Side chain changes in a nanobody and its modelled interface

The target is the secretion system C-terminal sorting domain-containing protein from Cyclobacteriaceae.

Target sequence, possibly one domain of the protein: MVYPNPSISEFNVKTEYKGKMDINFISLDTEYKKLITSISSEEKVNIENIPKGNYWIIITIEGDTVYKTRWVKNE

Starting nanobody, numbered sequentially along the chain: QLQLVESGGGLVQAGGSLRLSCTASGSAMFMGWFRQGPGKEREFVAVLWHSGDNIYYVDSVKGRFTISRDNAKNTLYLQMNSLKSEDTAVYYCAAWTFYGNISNKYWGKGTRVTVSS

Modelled complex:
């Protein structure tokens, strides 16, 4: 689960999993996409440079999709 | 390469309904509809995941438009009810493939919807 949604400056993943996660931001509005790899659910994910808009979030662990959701960047 | 072919556009009176279809040449991780009105940029309308869950709409169409799909036919639908003149646009089908953290987006050529007042 990701929160807050919508986001301005914070992006958090709520999970019991402690290992490496690949967090894919795929714009629904534009051609923008970004991959951020996180090692810990307590580590803040930097979304400062992600453009405002609507996104699919796809989280993979060792190449397998484990979570997907729509997410909004407000600013 | 994934190919997308839209159909179902046309002229309709305000308050009326249309159903758009998009047939894909293969499977996609998620699919959606976009539109581009006269003098405007292309904008998101609706998207859903391959399994038919995780459906999202732009606020201006919530309660009026319904996205759905038939996976056996690789066909995406957009049921548009209570149409307004501001819904006039070329409607585009889009599809995303996703493998190994690599995404690719594909577009159809579009189908025109004109809502007369």
């Amino acid at each position: 689960m990701v929160y807050p949604n919508p986001s301005i400056s914070e992006f958090n993943v709520k999970t019991e999993y402690k290992g490496k996660m690949d967090i894919n931001f795929i714009s629904l509005d534009t051609e923008y996409k970004k991959l951020i790899t996180s090692i810990s659910s307590e580590e803040k994910v930097n979304i400062e440079n992600i453009p405002k808009g609507n996104y699919w979030i796809i989280i993979t662990i060792e190449g397998d999709t484990v979570y997907k959701t729509r997410w909004v960047k407000n600013e | 390469q994934l190919q997308l072919v839209e159909s179902g556009g046309g002229l309709v009176q305000a308050g009326g309904s249309l159903r758009l279809s998009c047939t894909a040449s293969g499977s996609a991780m998620f699919m959606g509809w976009f539109r581009q009105g006269p003098g405007k940029e292309r904008e998101f309308v609706a998207v859903l995941w391959h399994s038919g869950d995780n459906i999202y709409y732009v606020d201006s169409v919530k309660g009026r438009f319904t996205i759905s799909r038939d996976n056996a036919k690789n066909t995406l639908y957009l049921q548009m009810n209570s149409l307004k003149s501001e819904d006039t646009a070329v409607y585009y089908c889009a599809a995303w493939t996703f493998y190994g953290n690599i995404s690719n987006k594909y577009w159809g050529k579009g189908t025109r919807v004109t809502v007369s007042s």

All structures and binding outcomes here are computed predictions, and none comes from an experiment.

What does F30Y+S103G do to the starting binder, whose F30 rests on target I26 and W56 while its S103 touches I26 and makes a backbone hydrogen bond to target K33? Predicted affinity is much lower, and the starting design is kept. The variant cannot be placed reliably on the target, so its contacts offer no explanation, and neither change can be blamed alone.

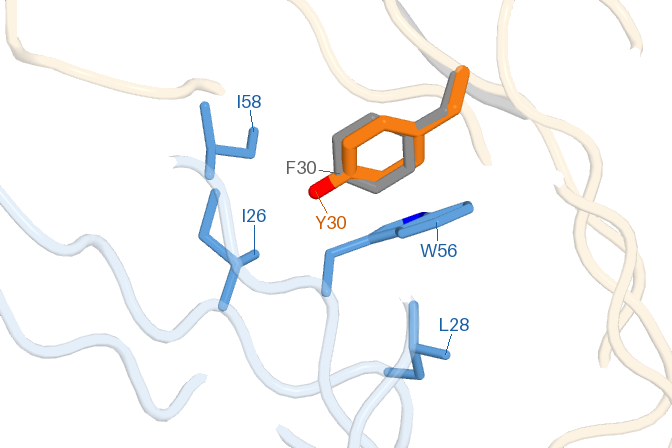
F30Y is laid onto the earlier design's pose, with the old side chain gray, the new one orange and target I26, L28, W56 and I58 blue. In every panel, a dashed line is a polar contact in that particular model; the description keeps to bonds found in a majority of the models.

Binder Y56 lies against target W56 and R70 and hydrogen bonds to target T69. How does Y56N+S103N fare, which also replaces the serine beside target I26 and K33? The modelled interaction gets much weaker, so the starting design stays. Again there is no trustworthy bound structure. Losing the aromatic ring may matter, but its effect cannot be separated from that of S103N.

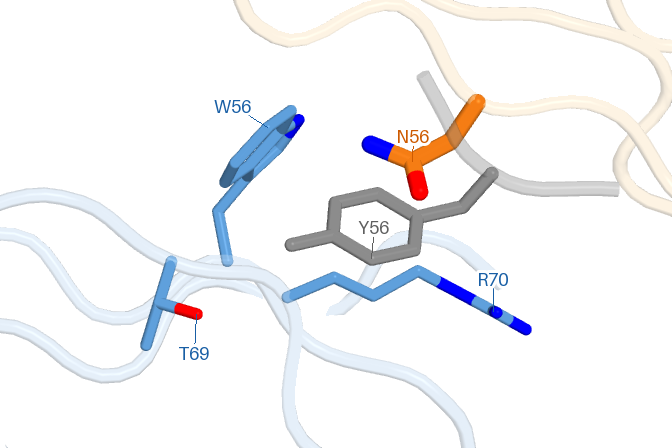
Y56N is shown with target W56, T69 and R70.

Neither H50 nor G100 of the binder keeps a steady contact with the target. What comes of H50D+G100K? Predicted affinity is higher, making this the best design so far. Binder D50 forms a salt bridge with target K68, while binder K100 rests on target G63 and pairs with D64. Binder K105 also moves its hydrogen bond from the backbone of target T30 to that of L28. Each new charge meets an opposite one, which probably explains the gain, though their shares are unknown.

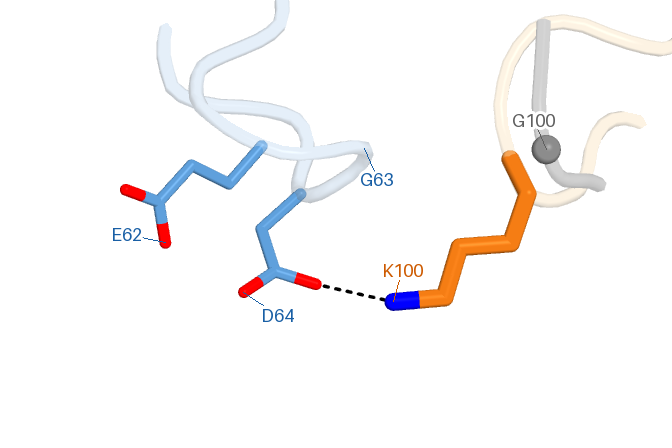
G100K is shown with target E62, G63 and D64.

What happens with Y56I+F98L, which removes the binder rings lying on target W56 and R70 and on target N24, I26, I58 and T60, respectively? The modelled interaction gets weaker, and the pair is dropped. Binder I56 keeps the tyrosine's partners, but L98 reaches only target N24 and I58, the latter now also touched by binder M29. Leucine may be too small to cover this stretch of strands, although the trial does not isolate it.

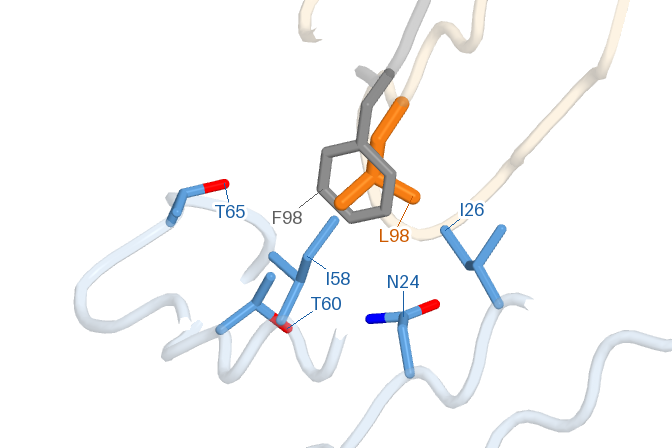
F98L appears beside target N24, I26, I58, T60 and T65.

In the best design so far, binder F30 touches target W56 and I58, and binder W49 touches target W56 and K68. What is the effect of F30M+W49Q? The modelled interaction gets stronger, and both changes are carried forward. M30 keeps the same partners, while Q49 retains only K68. Binder M29 now meets target K68 and binder N54 hydrogen bonds to its backbone, though binder Y56 leaves target W56. Slimmer, more flexible side chains may let their neighbors settle around the lysine.

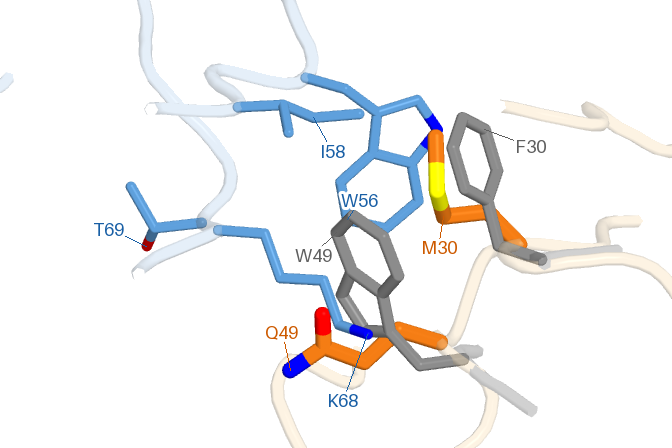
F30M+W49Q is shown with target W56, I58, K68 and T69.

Binder Q49 now lies against target K68. What does Q49D do by itself? Predicted affinity is higher, and this becomes the best design so far. D49 keeps the contact and adds a salt bridge, joining binder D50 at the same lysine. Binder Y56 also regains target W56 and its hydrogen bond to T69. The likeliest reason for the gain is the negative carboxylate meeting the lysine's positive amine.

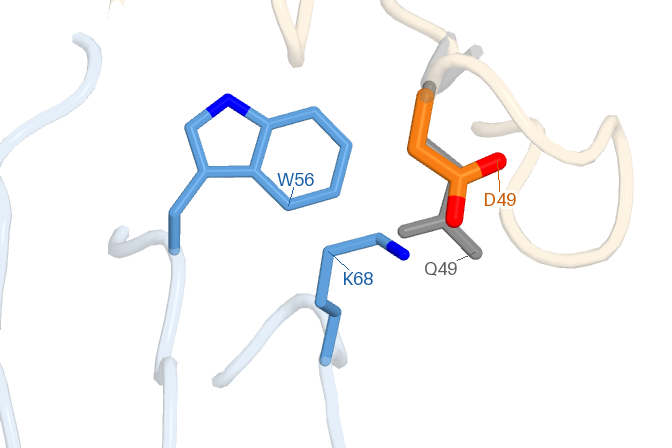
Q49D appears with target W56 and K68.

How does the binder respond to L48I, at a residue that only grazes target W56? Predicted affinity is about the same, and L48 stays. Isoleucine makes the same glancing contact, so exchanging these similar hydrophobic side chains probably alters little at the interface.

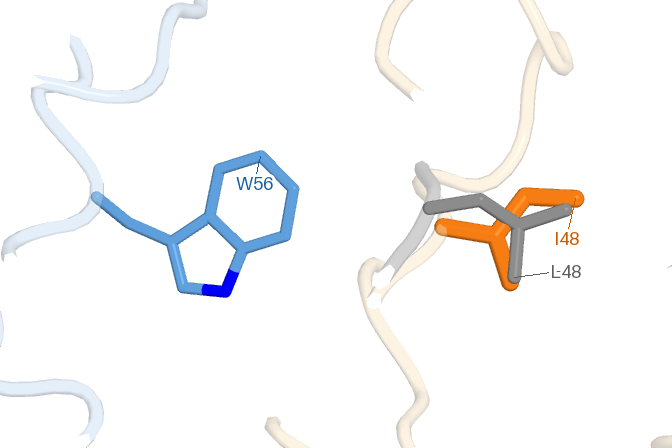
L48I is drawn beside target W56.

Binder M29 rests on target K68. What follows from M29W? The modelled interaction gets much weaker, so methionine is retained. The tryptophan reaches target W56 and I58 as well as K68, but binder M30 loses target I58, binder F44 loses target L28, and binder N54 loses its hydrogen bond to the K68 backbone. The bulky ring seems to win its own contacts by displacing those of other residues.

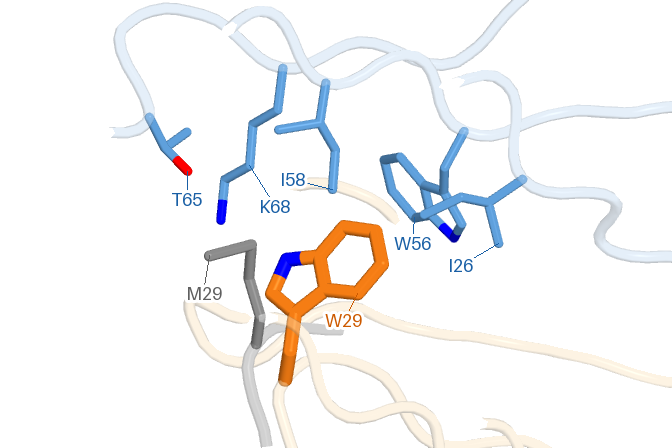
M29W is shown among target I26, W56, I58, T65 and K68.

What about Y56D, which replaces the binder tyrosine that touches target W56 and R70 and hydrogen bonds to T69? The modelled interaction is essentially unchanged, and the best design so far keeps Y56. Aspartate gives up the tyrosine's contacts for a salt bridge with target R70. That charge pair apparently makes up for them, suggesting that a ring is not essential here.

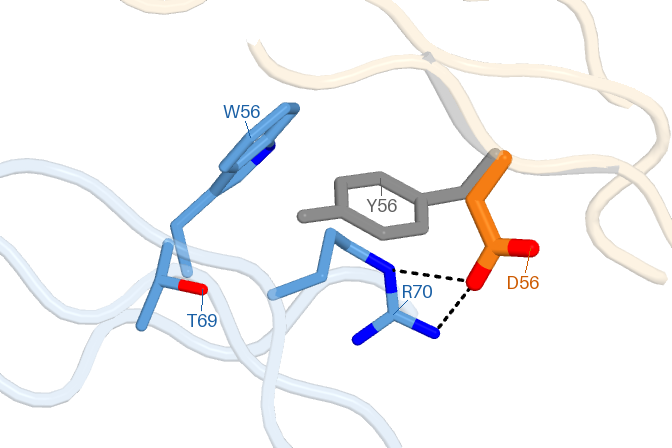
Y56D appears with target W56, T69 and R70.

Binder K105 hydrogen bonds to the backbone of L28 and T30 in a target loop. What does K105L do? Predicted affinity is lower, and the lysine stays. Leucine finds no lasting contact, and binder F44 comes away from target L28. A hydrocarbon side chain cannot donate hydrogen bonds to backbone carbonyls, which plausibly loosens the hold on this loop.

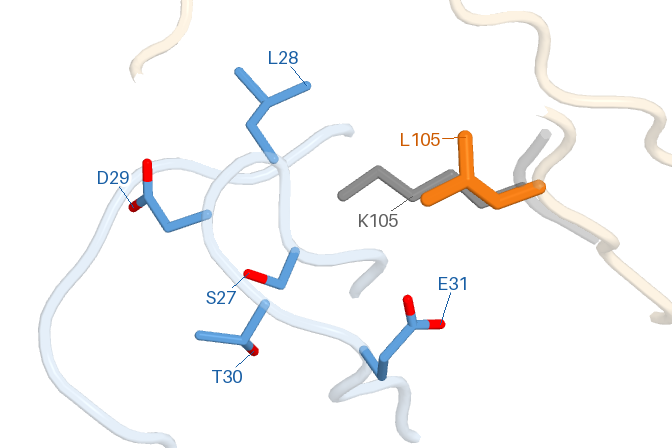
K105L is shown with target S27, L28, D29, T30 and E31.

What is the result of W96L, given that binder W96 lies against both L28 and W56 of the target? Predicted affinity is far lower, and the change is discarded. L96 touches target I26 in place of those partners. Around it, binder M30 shifts from target I58 to L28, M29 picks up I58, V47 loses L28, and N54 loses its bond to the target K68 backbone. The broad indole probably spans the target's loop and strand in a way leucine cannot, keeping neighboring contacts in place.

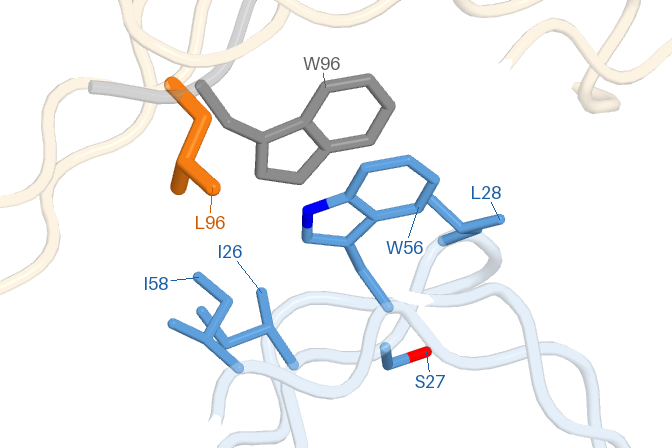
W96L appears among target I26, S27, L28, W56 and I58.

Binder N54 touches target W56 and bonds to the K68 backbone, while binder Y56 engages target W56, T69 and R70. How does N54P+Y56N compare? The modelled interaction gets weaker, and neither change is kept. P54 only brushes target T69 and R70, and N56 touches and hydrogen bonds to R70 alone. Both positions have let go of target W56, and the bonds to K68 and T69 are gone, so either change could carry the cost.

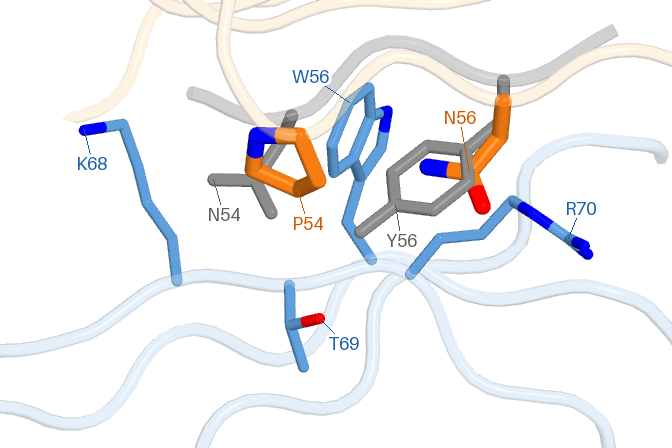
N54P+Y56N is drawn with target W56, K68, T69 and R70.

What does W96L+S103I do, replacing the binder tryptophan on target L28 and W56 together with the serine at target I26 and K33? The result is a much weaker modelled interaction, and the best design so far stands. I103 keeps the serine's contacts, including the backbone hydrogen bond, and adds target N24. L96 again moves to target I26, which binder F98 now loses. Since W96L alone is very costly, it probably drives this loss, and isoleucine does not rescue it.

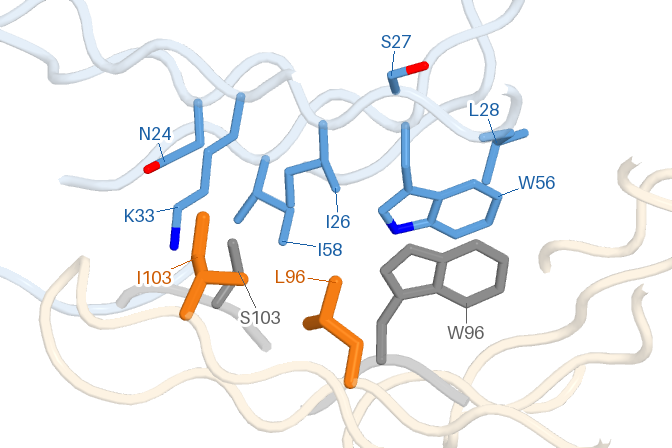
W96L+S103I is shown with target N24, I26, S27, L28, K33, W56 and I58.

With binder M29 on target K68 and binder W96 on target L28 and W56, what comes of M29T+W96P? Predicted affinity is much lower, and the pair is set aside. T29 scarcely reaches K68, P96 sits on target W56 and I58, and the whole binder shifts. New contacts form, including binder F34 with target W56, but binder D49 loses its salt bridge to K68. Proline lacks the indole's reach and constrains the backbone, which may cause the shift, though M29T could contribute.

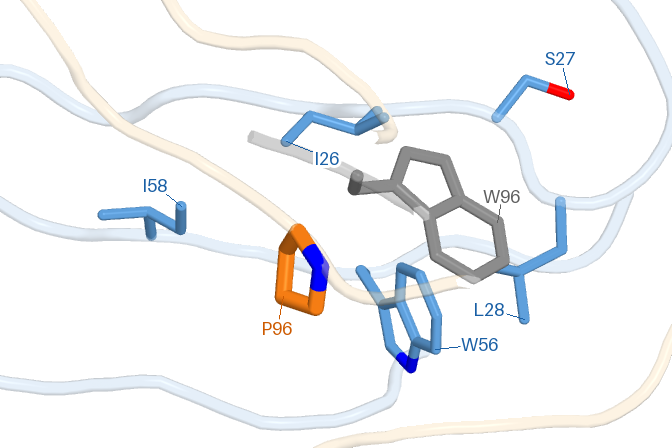
W96P appears with target I26, S27, L28, W56 and I58.

Binder V47 contacts target L28 and W56, and binder N54 contacts target W56 and the K68 backbone. What is the effect of V47A+N54Y? Predicted affinity is lower, so V47 and N54 remain. Alanine reaches only W56. Tyrosine keeps the backbone hydrogen bond but lies on target K68 and T69 instead of W56, and binder K105 loses its bond to target T30. Thinner coverage of the hydrophobic L28 and W56 is a reasonable explanation, with both changes implicated.

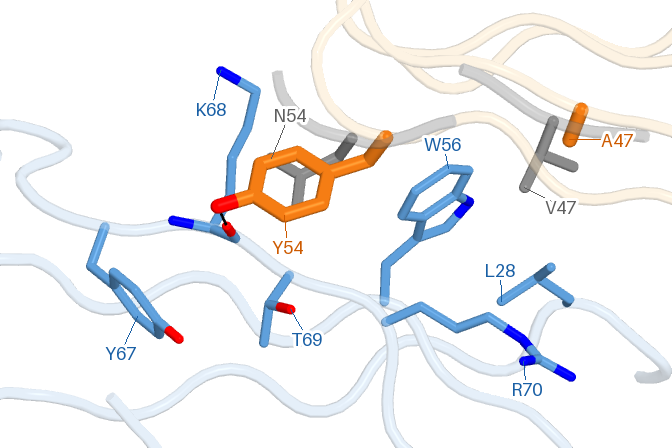
V47A+N54Y is shown with target L28, W56, Y67, K68, T69 and R70.

How does N54W+K100L fare, when binder N54 meets target W56 and the K68 backbone, and binder K100 meets target G63 and pairs with D64? The modelled interaction gets far weaker, and neither change is adopted. W54 touches only target T69, L100 hardly reaches G63, and binder V47 loses target L28. Giving up both the hydrogen bond and the salt bridge probably costs more than these hydrophobic side chains return.

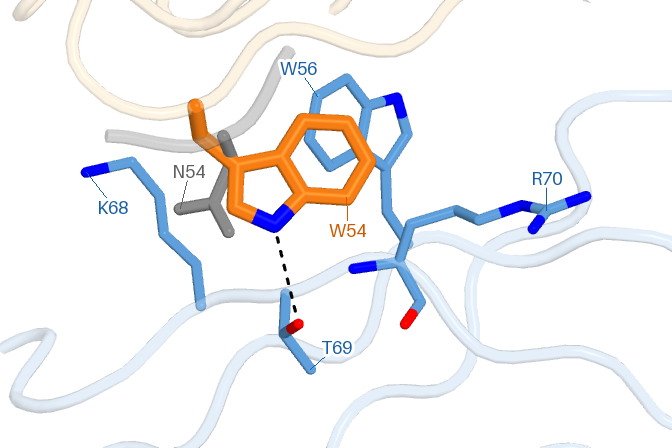
N54W is drawn beside target W56, K68, T69 and R70.

Binder W96 covers target L28 and W56, and binder F98 covers target N24, I26, I58 and T60. What happens with W96P+F98V? Predicted affinity is far lower, and both rings are retained. P96 lies on target W56 and I58, while V98 keeps only N24 and I58. Binder N54 and Y56 leave target W56, and new contacts, such as a salt bridge from binder R42 to target E31, do not compensate. The small replacements likely cannot fill the space the rings occupy.

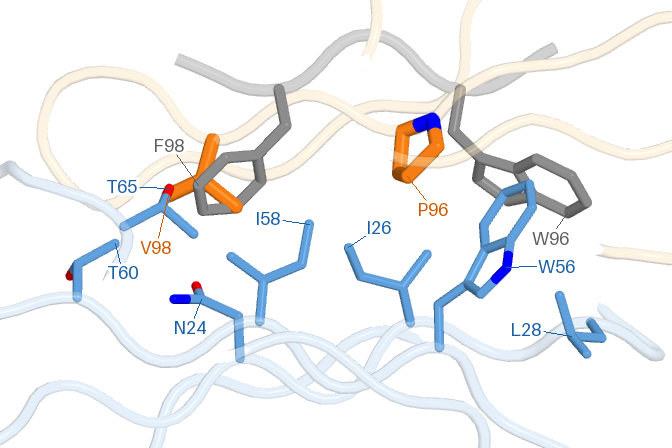
W96P+F98V appears with target N24, I26, L28, W56, I58, T60 and T65.

What does K100R+N101D do, where binder K100 engages target G63 and D64, and binder N101 hydrogen bonds to target D22, N24 and T60 and touches L35? Predicted affinity hardly moves, so the best design so far is unchanged. Arginine reproduces the lysine's contacts. D101 keeps those with target N24, L35 and T60, but now puts a negative charge near target D22. The contacts do not show why this apparent repulsion brings no net cost.

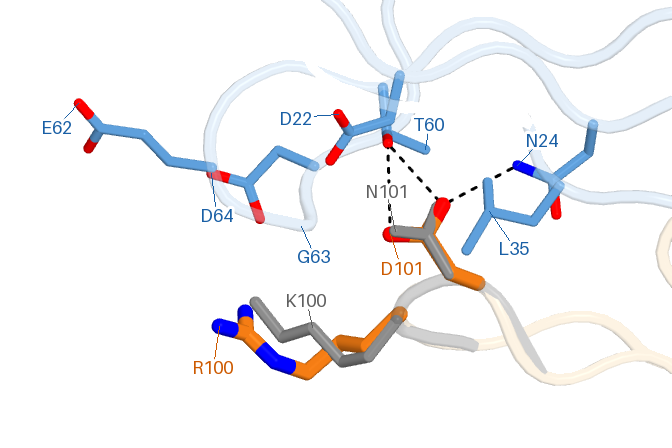
K100R+N101D is shown with target D22, N24, L35, T60, E62, G63 and D64.

Binder D49 and K100 form salt bridges with target K68 and D64, respectively. What follows from D49N+K100N? The modelled interaction gets much weaker, and the charged residues stay. N49 still lies against K68 but has no salt bridge, and N100 only skims target G63. Asparagine is close to aspartate in shape, so lost charge pairing is the likely cause, although the shorter reach at position 100 may also count.

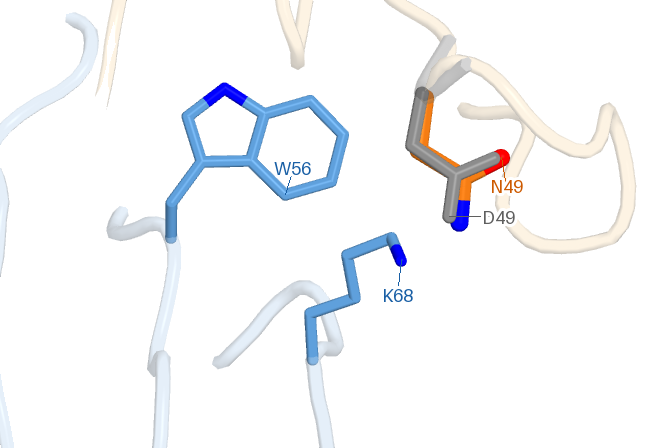
D49N appears beside target W56 and K68.

The best design overall comes from the sixth trial and carries F30M+W49D+H50D+G100K. Its predicted affinity is much higher than that of the start, and its interface is modelled with confidence.

Its sequence is: QLQLVESGGGLVQAGGSLRLSCTASGSAMMMGWFRQGPGKEREFVAVLDDSGDNIYYVDSVKGRFTISRDNAKNTLYLQMNSLKSEDTAVYYCAAWTFYKNISNKYWGKGTRVTVSS

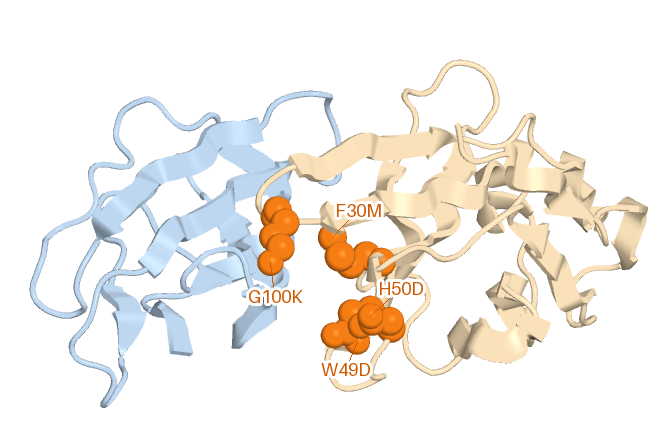
The final complex has the target in pale blue, the binder in pale orange and the side chains that differ from the start as orange spheres.

The predictions favor a binder that covers the target's hydrophobic patch of I26, L28, W56 and I58 with large aromatic side chains at positions 96 and 98. The evidence is clearest for binder W96, since F98 is only ever changed alongside another residue. Binder M30, F34, F44 and V47 complete the cover, and flexible methionine suits position 29 better than tryptophan does.

Around that patch, the predictions favor matched charges: acidic residues at binder positions 49 and 50 for target K68, and lysine, or apparently arginine, at 100 for target D64. They also favor keeping the hydrogen bonding side chains of binder N54 and K105, which reach the target backbone, while N101 and S103 supply further polar contacts. Binder position 56 accepts either tyrosine or an aspartate paired with target R70, and position 48 accepts leucine or isoleucine.

The changes to avoid, by these predictions, are shrinking binder W96, neutralizing positions 49 and 100 together, and putting hydrophobic side chains where polar ones bond to the target. A larger residue that touches more of the target can still lower predicted affinity, so each change is best judged together with what its neighbors lose.